Antibody Fv mutants against a Sphingomonas MoaD/ThiS family protein

Target, a MoaD/ThiS family protein from Sphingomonas (possibly a single domain of it): MKVRFYGRLGEMLGAEIDVDPPAGTDTVLKLREVLVQTYPDASTDLRQRSRACIADTMVSEDHKLLGTETIEFFPPLSGG

Starting Fv: VH: DVQLKQSGPGLVQPSQSLSITCTVSGFSLTDYAVHWVRQSPGKGLEWLGVIFSDGDLDYNAAFISRLTISKDNSKSQVFFKMNSLQANDTGIYYCGREPNPDIIDYWGQGTSVTVSS VL: DIQMTQTTSSLSASLGDRVTISCRASQDIWNLLNWYQQKPDGTVKLLIYYANKLHSGVPSRFSGSGSGTDYSLTISNLEQEDIATYFCQQELSTTATFGGGTKLEIK

Predicted structure:
């Protein structure tokens, strides 16, 4: 599946990567933790400073994944 | 069991500083962010700031000049200090755990603060 | 900042009633909305996140609904322990903002 990163995550990890997630990675939360394991220096930005979006819709951590989607990680809106 | 226990003085004189310690258990400060929120009669609930797992900080712009948040991961403690308190700073101050951006799932018991002249 | 409005500041209802508490955002917040319960002793708990997701341990008589700018918390079969003030909070912005609260009393 394709993963896109915006803001600081994009600067740290690049704008887009391809991920072949392990079997059982069937929620947004599980994918987020796979990315944290792959990129431990981005763990706080991945867990605490990003929201997941699929097909232009913000999705919750329990949102089910098929493994073929494009998922995007956006920073929250900030005053800075 | 996830808990956040708050300590600190309840009565503060004008222009003095407020210090609150939030002691956490059932989770690590290296895994979760901690937020500070207050409730006042005039303004209701106001977000004050957050300390992230990596120690990075974000403050409400209205408070940034007088607010300091810090932590000691090994003691499981988050420290809140606000300077130059005035009467309109009277209220209840809470710490809270963030499992996901801007969600506070477990709250401390609150510290009631009265600023009297 | 995103303003959150709860136009009803207090509400009286009877045990067993269905109660709906409303919250409006000043802009579309894409279901990024939380509901909190504050008991009379000051204890605060998360009830609902992402507009309609029930937090662990929260009774199923609580539910959330809405989209865009308009959101609601519904309590079915009201119980004595539900005496509290209920706050909505948007999570779209890092500068979190809260509704003014709705105090629920049982008559």

The site spans helical target residues R8, T44, R47 and Q48, strand residue R51, and loop residues including R49, S50, M58 to E61 and P76 to G79. At the start, VH CDR-H2 faces T44, Q48, R49 and R8, CDR-H3 reaches Q48 and R51, and VL covers R51, M58 to S60 and L77. Numbering is sequential along each chain, and Fv residues carry a VH or VL label. Nothing here is measured: all structures and outcomes are computed predictions. The baseline is the best design so far, and each mutant is built on it.

Mutant 1. VH A33H + VH D54H + VH D56Y + VL Y50T appears, in the model, to impair binding severely. The complex cannot be placed reliably. In the baseline, VH D54 pairs with target R49, VH D56 with R8 and R49, and VL Y50 lies against V59 and S60. Removing acids that face arginines is a plausible cause, but no replacement is isolated.

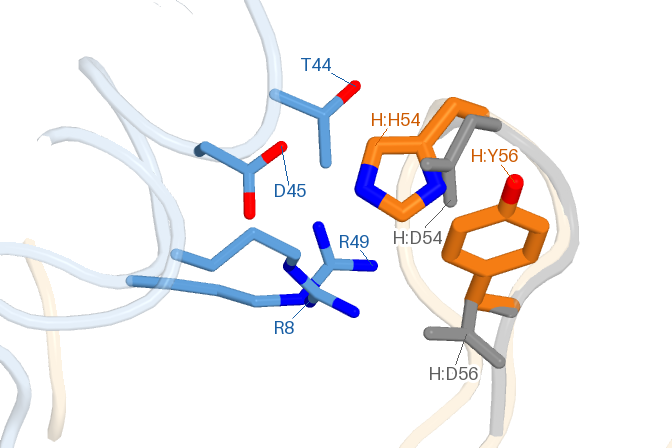
VH D56Y and VH D54H, overlaid on the earlier pose near target R8, T44 and R49, with old side chains gray, new ones orange and target residues blue. The close-ups each come from a single predicted structure, whose polar contacts are dashed; the text counts only contacts that most of the models share.

Mutant 2. Flagging VL Y50R: predicted to be looser than the baseline. The tyrosine rests on target V59 and S60, while the arginine yields no dependable pose. A flexible cation is probably a poor substitute for a flat ring on this uncharged patch.

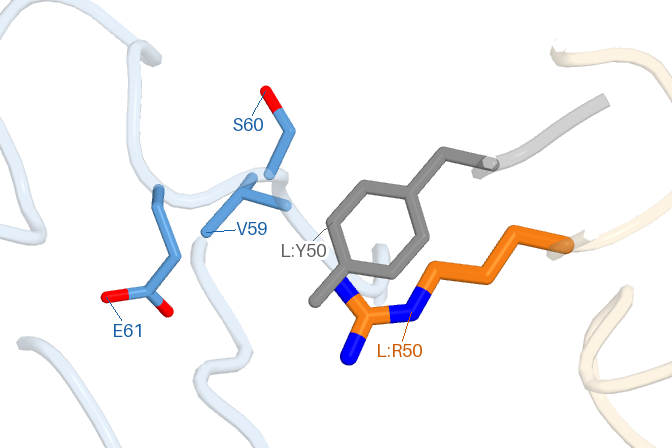
VL Y50R beside target V59, S60 and E61.

Mutant 3. Status of VH N100Q: predicted affinity about level with the baseline. The asparagine only grazes target R47 and E61, and the longer glutamine settles against E61. VH S53 also gains a hydrogen bond to T44, and VH P101 reaches R51. The added contacts bring no evident benefit, and the baseline stays.

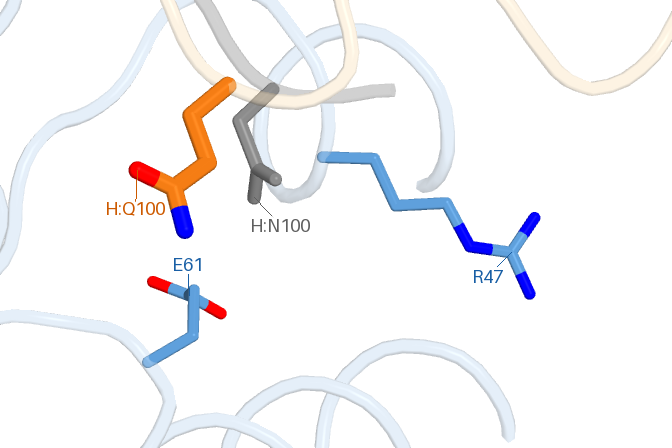
VH N100Q with target R47 and E61.

Mutant 4. VH N100Q + VH D102Q + VL S93M appears to improve modelled binding. VH Q100 again meets target E61. VH 102 trades its salt bridge with R51 for contact with P76, and VL 93 trades a hydrogen bond to the L77 backbone for packing against that leucine. VH P101 now touches R49 and S50, and VH S53 bonds to T44. Since VH N100Q is neutral alone, the gain likely involves the other replacements, which cover the nonpolar P76 and L77. This becomes the baseline.

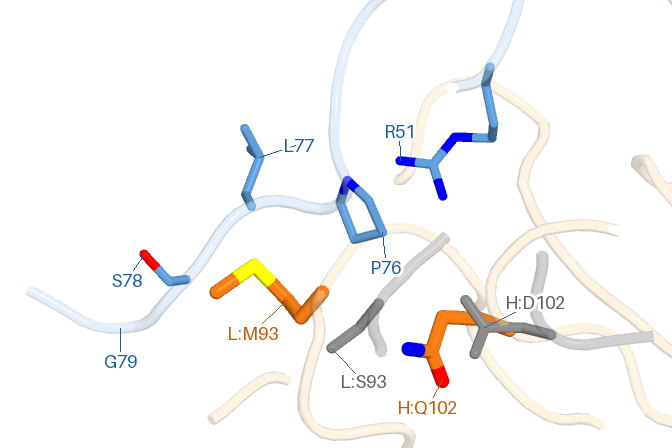
VL S93M and VH D102Q with target R51, P76 and L77.

Mutant 5. Flagging VH S53Q + VL K53Q + VL L92I: predicted to be far looser than the baseline. The model finds no trustworthy arrangement. VH S53 normally hydrogen-bonds to target T44 and Q48, VL L92 holds R51 and L77 through its backbone, and VL K53 only brushes S60. Glutamine may be too long for the serine's position, though the blame cannot be assigned.

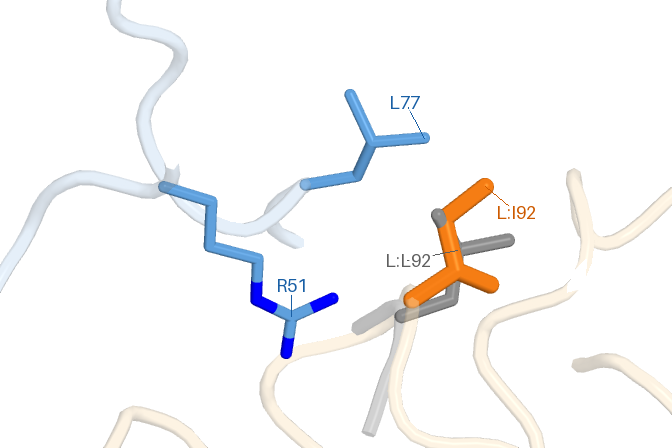
VL L92I near target R51 and L77.

Mutant 6. Status of VH D54Y + VL Y50E: predicted affinity far below the baseline. The pose is again uncertain. A bulky ring replaces the aspartate against target T44, and a carboxylate replaces the ring covering R51, V59 and S60. Crowding at the first position or lost surface at the second could each be responsible.

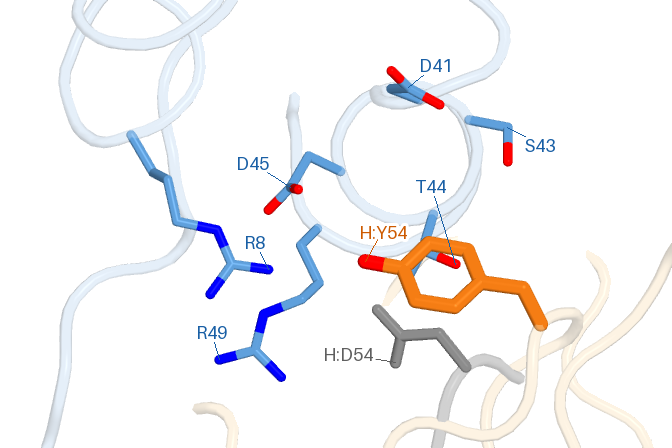
VH D54Y near target R8, T44, D45 and R49.

Mutant 7. VH D31H + VH E98I + VL Y50W + VL L92M appears to weaken predicted binding. VH H31 keeps the backbone hydrogen bond to target Q48, while VH I98 loses a marginal touch there. VL W50 shifts off R51 and V59 to lie on S60 and E61, and VL M92 keeps its bond to R51 but releases L77. VH P101 leaves R49 and S50, and VH Q102 leaves P76. A new salt bridge from VL E91 to R51 evidently does not make up for the thinner packing.

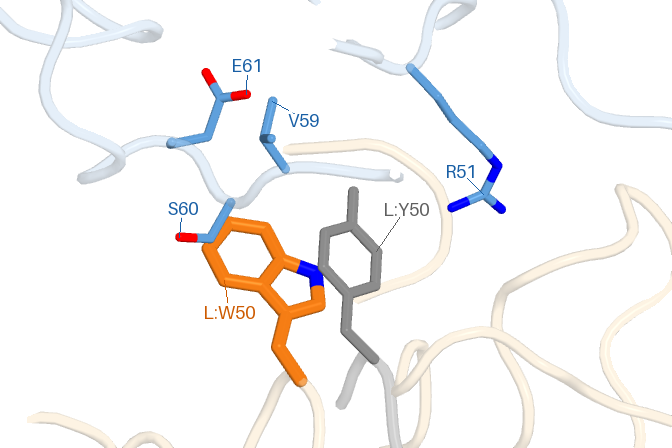
VL Y50W with target R51, V59, S60 and E61.

Mutant 8. Flagging VL T94V: predicted to be tighter than the baseline. Valine has nearly the shape of threonine, with a methyl in place of the hydroxyl. The side-chain hydrogen bond to the target L77 backbone goes, the main-chain bond stays, and the valine now sits against P76. Nonpolar contact seems to be worth more here than the hydroxyl. VL V94 joins the baseline.

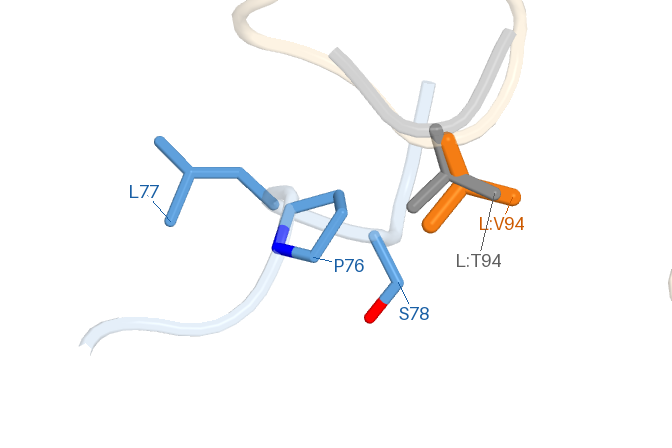
VL T94V against target P76, L77 and S78.

Mutant 9. Status of VL L92I: predicted affinity below the baseline. Isoleucine keeps both the main-chain bond and the packing with target L77, and adds a backbone bond to R51, so the contacts do not explain the drop. Branching next to the backbone may suit this loop less well. The replacement may also have contributed in mutant 5.

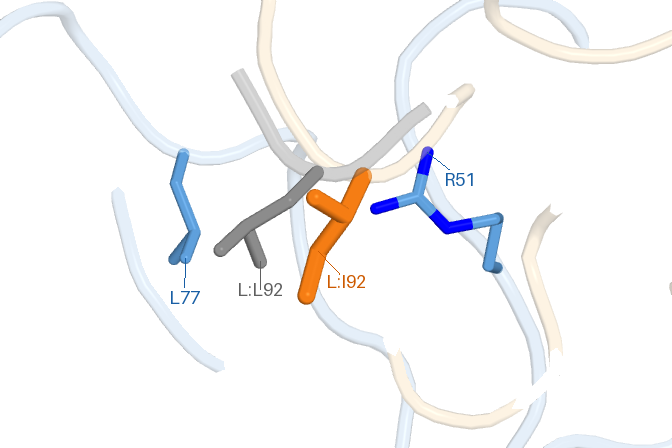
VL L92I with target R51 and L77.

Mutant 10. VH F52Y + VH D56Y appears, by prediction, to impair binding. VH Y52 stays on target Q48 and R49 but loses T44. VH Y56 leans on R49 and cannot form the aspartate's salt bridges to R8 and R49. Lost charge pairing would fit mutant 1 as well, although the added hydroxyl at VH 52 may share the cost.

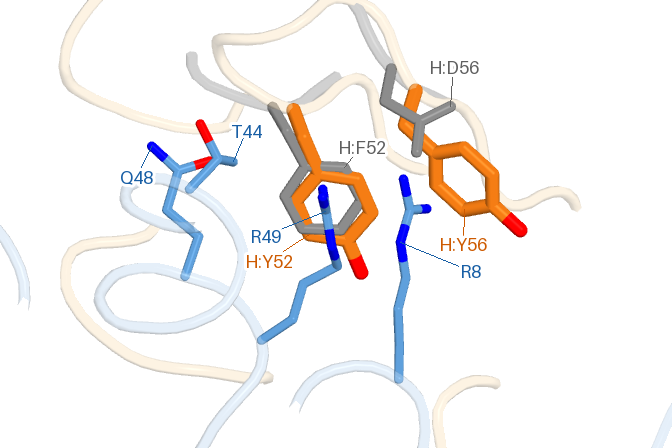
VH F52Y and VH D56Y with target R8, T44, Q48 and R49.

Mutant 11. Flagging VH Y32N + VL E91R + VL L92P: expected to be much looser than the baseline. No reliable complex emerges. VH Y32 only skims target Q48, but VL E91 and VL L92 make backbone bonds to R51 and L77. Proline lacks an amide hydrogen and restricts the loop, and arginine brings like charge near R51. Either could disrupt the CDR-L3 contact.

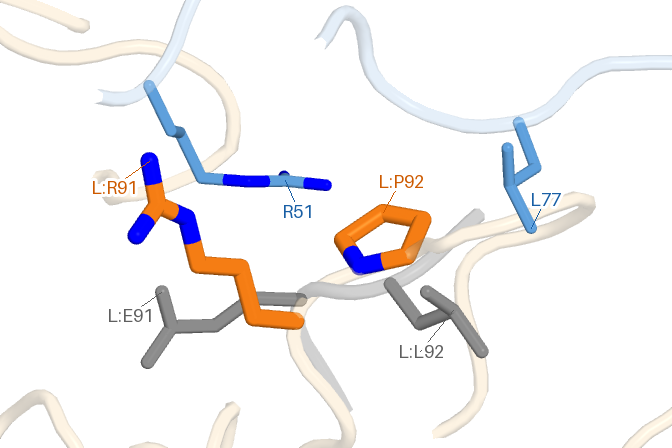
VL L92P and VL E91R, overlaid on the earlier pose near target R51 and L77.

Mutant 12. Status of VH P101V + VL E91I: predicted affinity above the baseline. VH V101 covers the same target residues as the proline, Q48 to R51 and P76. VL I91 keeps the backbone bond to R51, which needs no acidic side chain. VH Q102 gains a hydrogen bond to R51, while VH S53 loses its bond to T44. A subtly better fit around R51 is possible, but the replacements cannot be separated. Both enter the baseline.

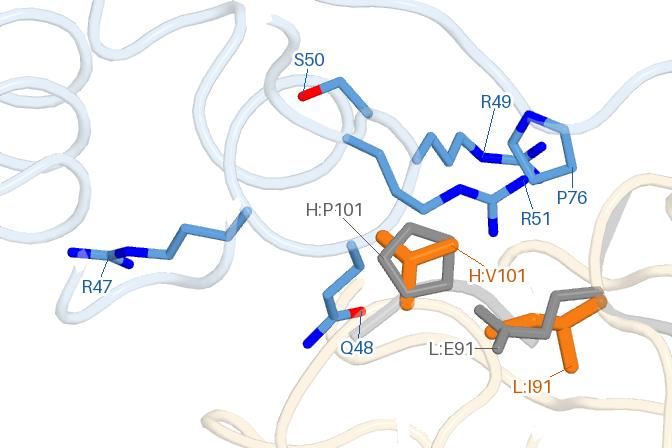
VH P101V and VL E91I with target Q48, R49, S50, R51 and P76.

Mutant 13. VH V101P + VL V94T appears to reduce modelled binding. Both positions revert to their starting residues. VH P101 loses target P76, and VL T94 regains its hydrogen bond to the L77 backbone but gives up P76 and S78. This agrees with mutant 8 in suggesting that covering P76 matters, without isolating VH 101.

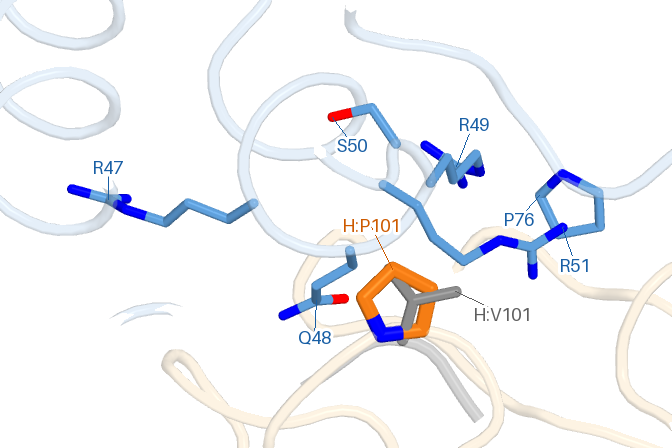
VH V101P beside target Q48 to R51 and P76.

Mutant 14. Flagging VH A33N: predicted to be far looser than the baseline. Alanine and asparagine both make only slight contact with target Q48, but the neighbors suffer: VH F52 comes off Q48, and VH S53 loses its backbone bond to it. The larger side chain probably disturbs the pocket around Q48, as histidine may have done in mutant 1.

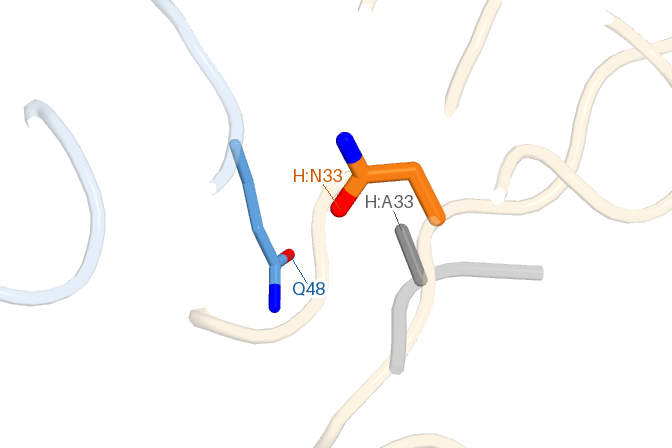
VH A33N next to target Q48.

Mutant 15. Status of VH G55D + VH L57T + VH P99K + VL L33V: computed affinity higher than the baseline. None of the new side chains touches the target consistently, and VH 57 loses a faint contact with target R49. The salt bridge from VH D58 to R49 gives way to one from VH D54. The contacts do not account for the gain, which may come indirectly from loop shape or charge. The whole set is carried forward.

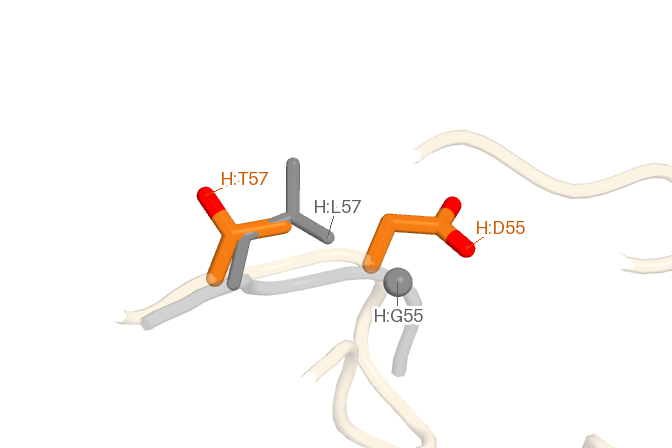
VH L57T and VH G55D, with no target residue close enough to be drawn.

Mutant 16. VL L32T appears to impair predicted binding. Leucine spans target R51 and M58, whereas threonine reaches only M58. The shorter, more polar side chain probably leaves the aliphatic part of R51 uncovered. The baseline stays.

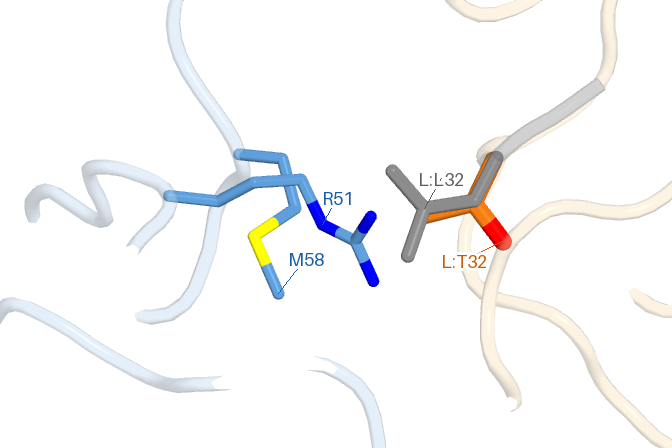
VL L32T with target R51 and M58.

The best design is mutant 15, predicted to bind far better than the starting Fv and modelled with a confident interface. It carries VH G55D + L57T + P99K + N100Q + P101V + D102Q and VL L33V + E91I + S93M + T94V.

Final Fv: VH: DVQLKQSGPGLVQPSQSLSITCTVSGFSLTDYAVHWVRQSPGKGLEWLGVIFSDDDTDYNAAFISRLTISKDNSKSQVFFKMNSLQANDTGIYYCGREKQVQIIDYWGQGTSVTVSS VL: DIQMTQTTSSLSASLGDRVTISCRASQDIWNLVNWYQQKPDGTVKLLIYYANKLHSGVPSRFSGSGSGTDYSLTISNLEQEDIATYFCQQILMVTATFGGGTKLEIK

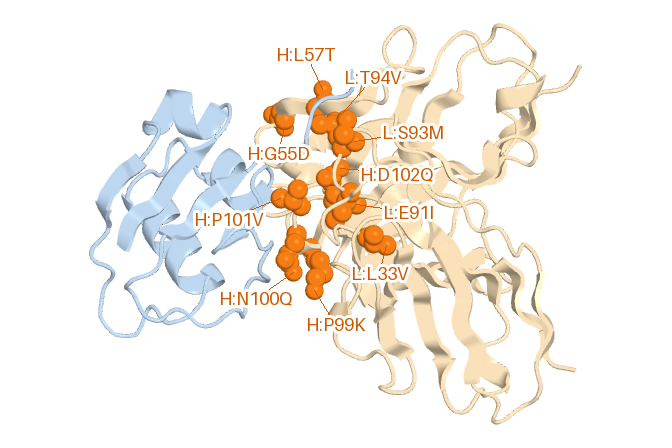
The whole final complex, with the target pale blue, the Fv pale orange and side chains that differ from the start as orange spheres.

For this target, the predictions favor acids at VH 54 and 56 facing R8 and R49, and a close fit around Q48 from VH F52, VH S53, the VH 31 backbone and a small alanine at VH 33. Along target P76 to S78 they favor nonpolar side chains with the main-chain bonds to L77 preserved. The clearest cases are VL V94 and VL L92, while VL M93 and VH V101 are supported only in combinations. Target R51 needs no salt bridge in these models, and is well served by VH Q102, the backbone of VL I91, and cover from VL L32 and VL Y50, which also reach M58 and V59.

The predictions argue against enlarging VH 33, shortening VL 32, putting arginine at VL 50, or using isoleucine at VL 92. With less certainty, because these occur only in combinations, they also disfavor other substitutes for VL Y50, rings in place of the CDR-H2 acids, a longer side chain at VH 53, and arginine at VL 91 or proline at VL 92.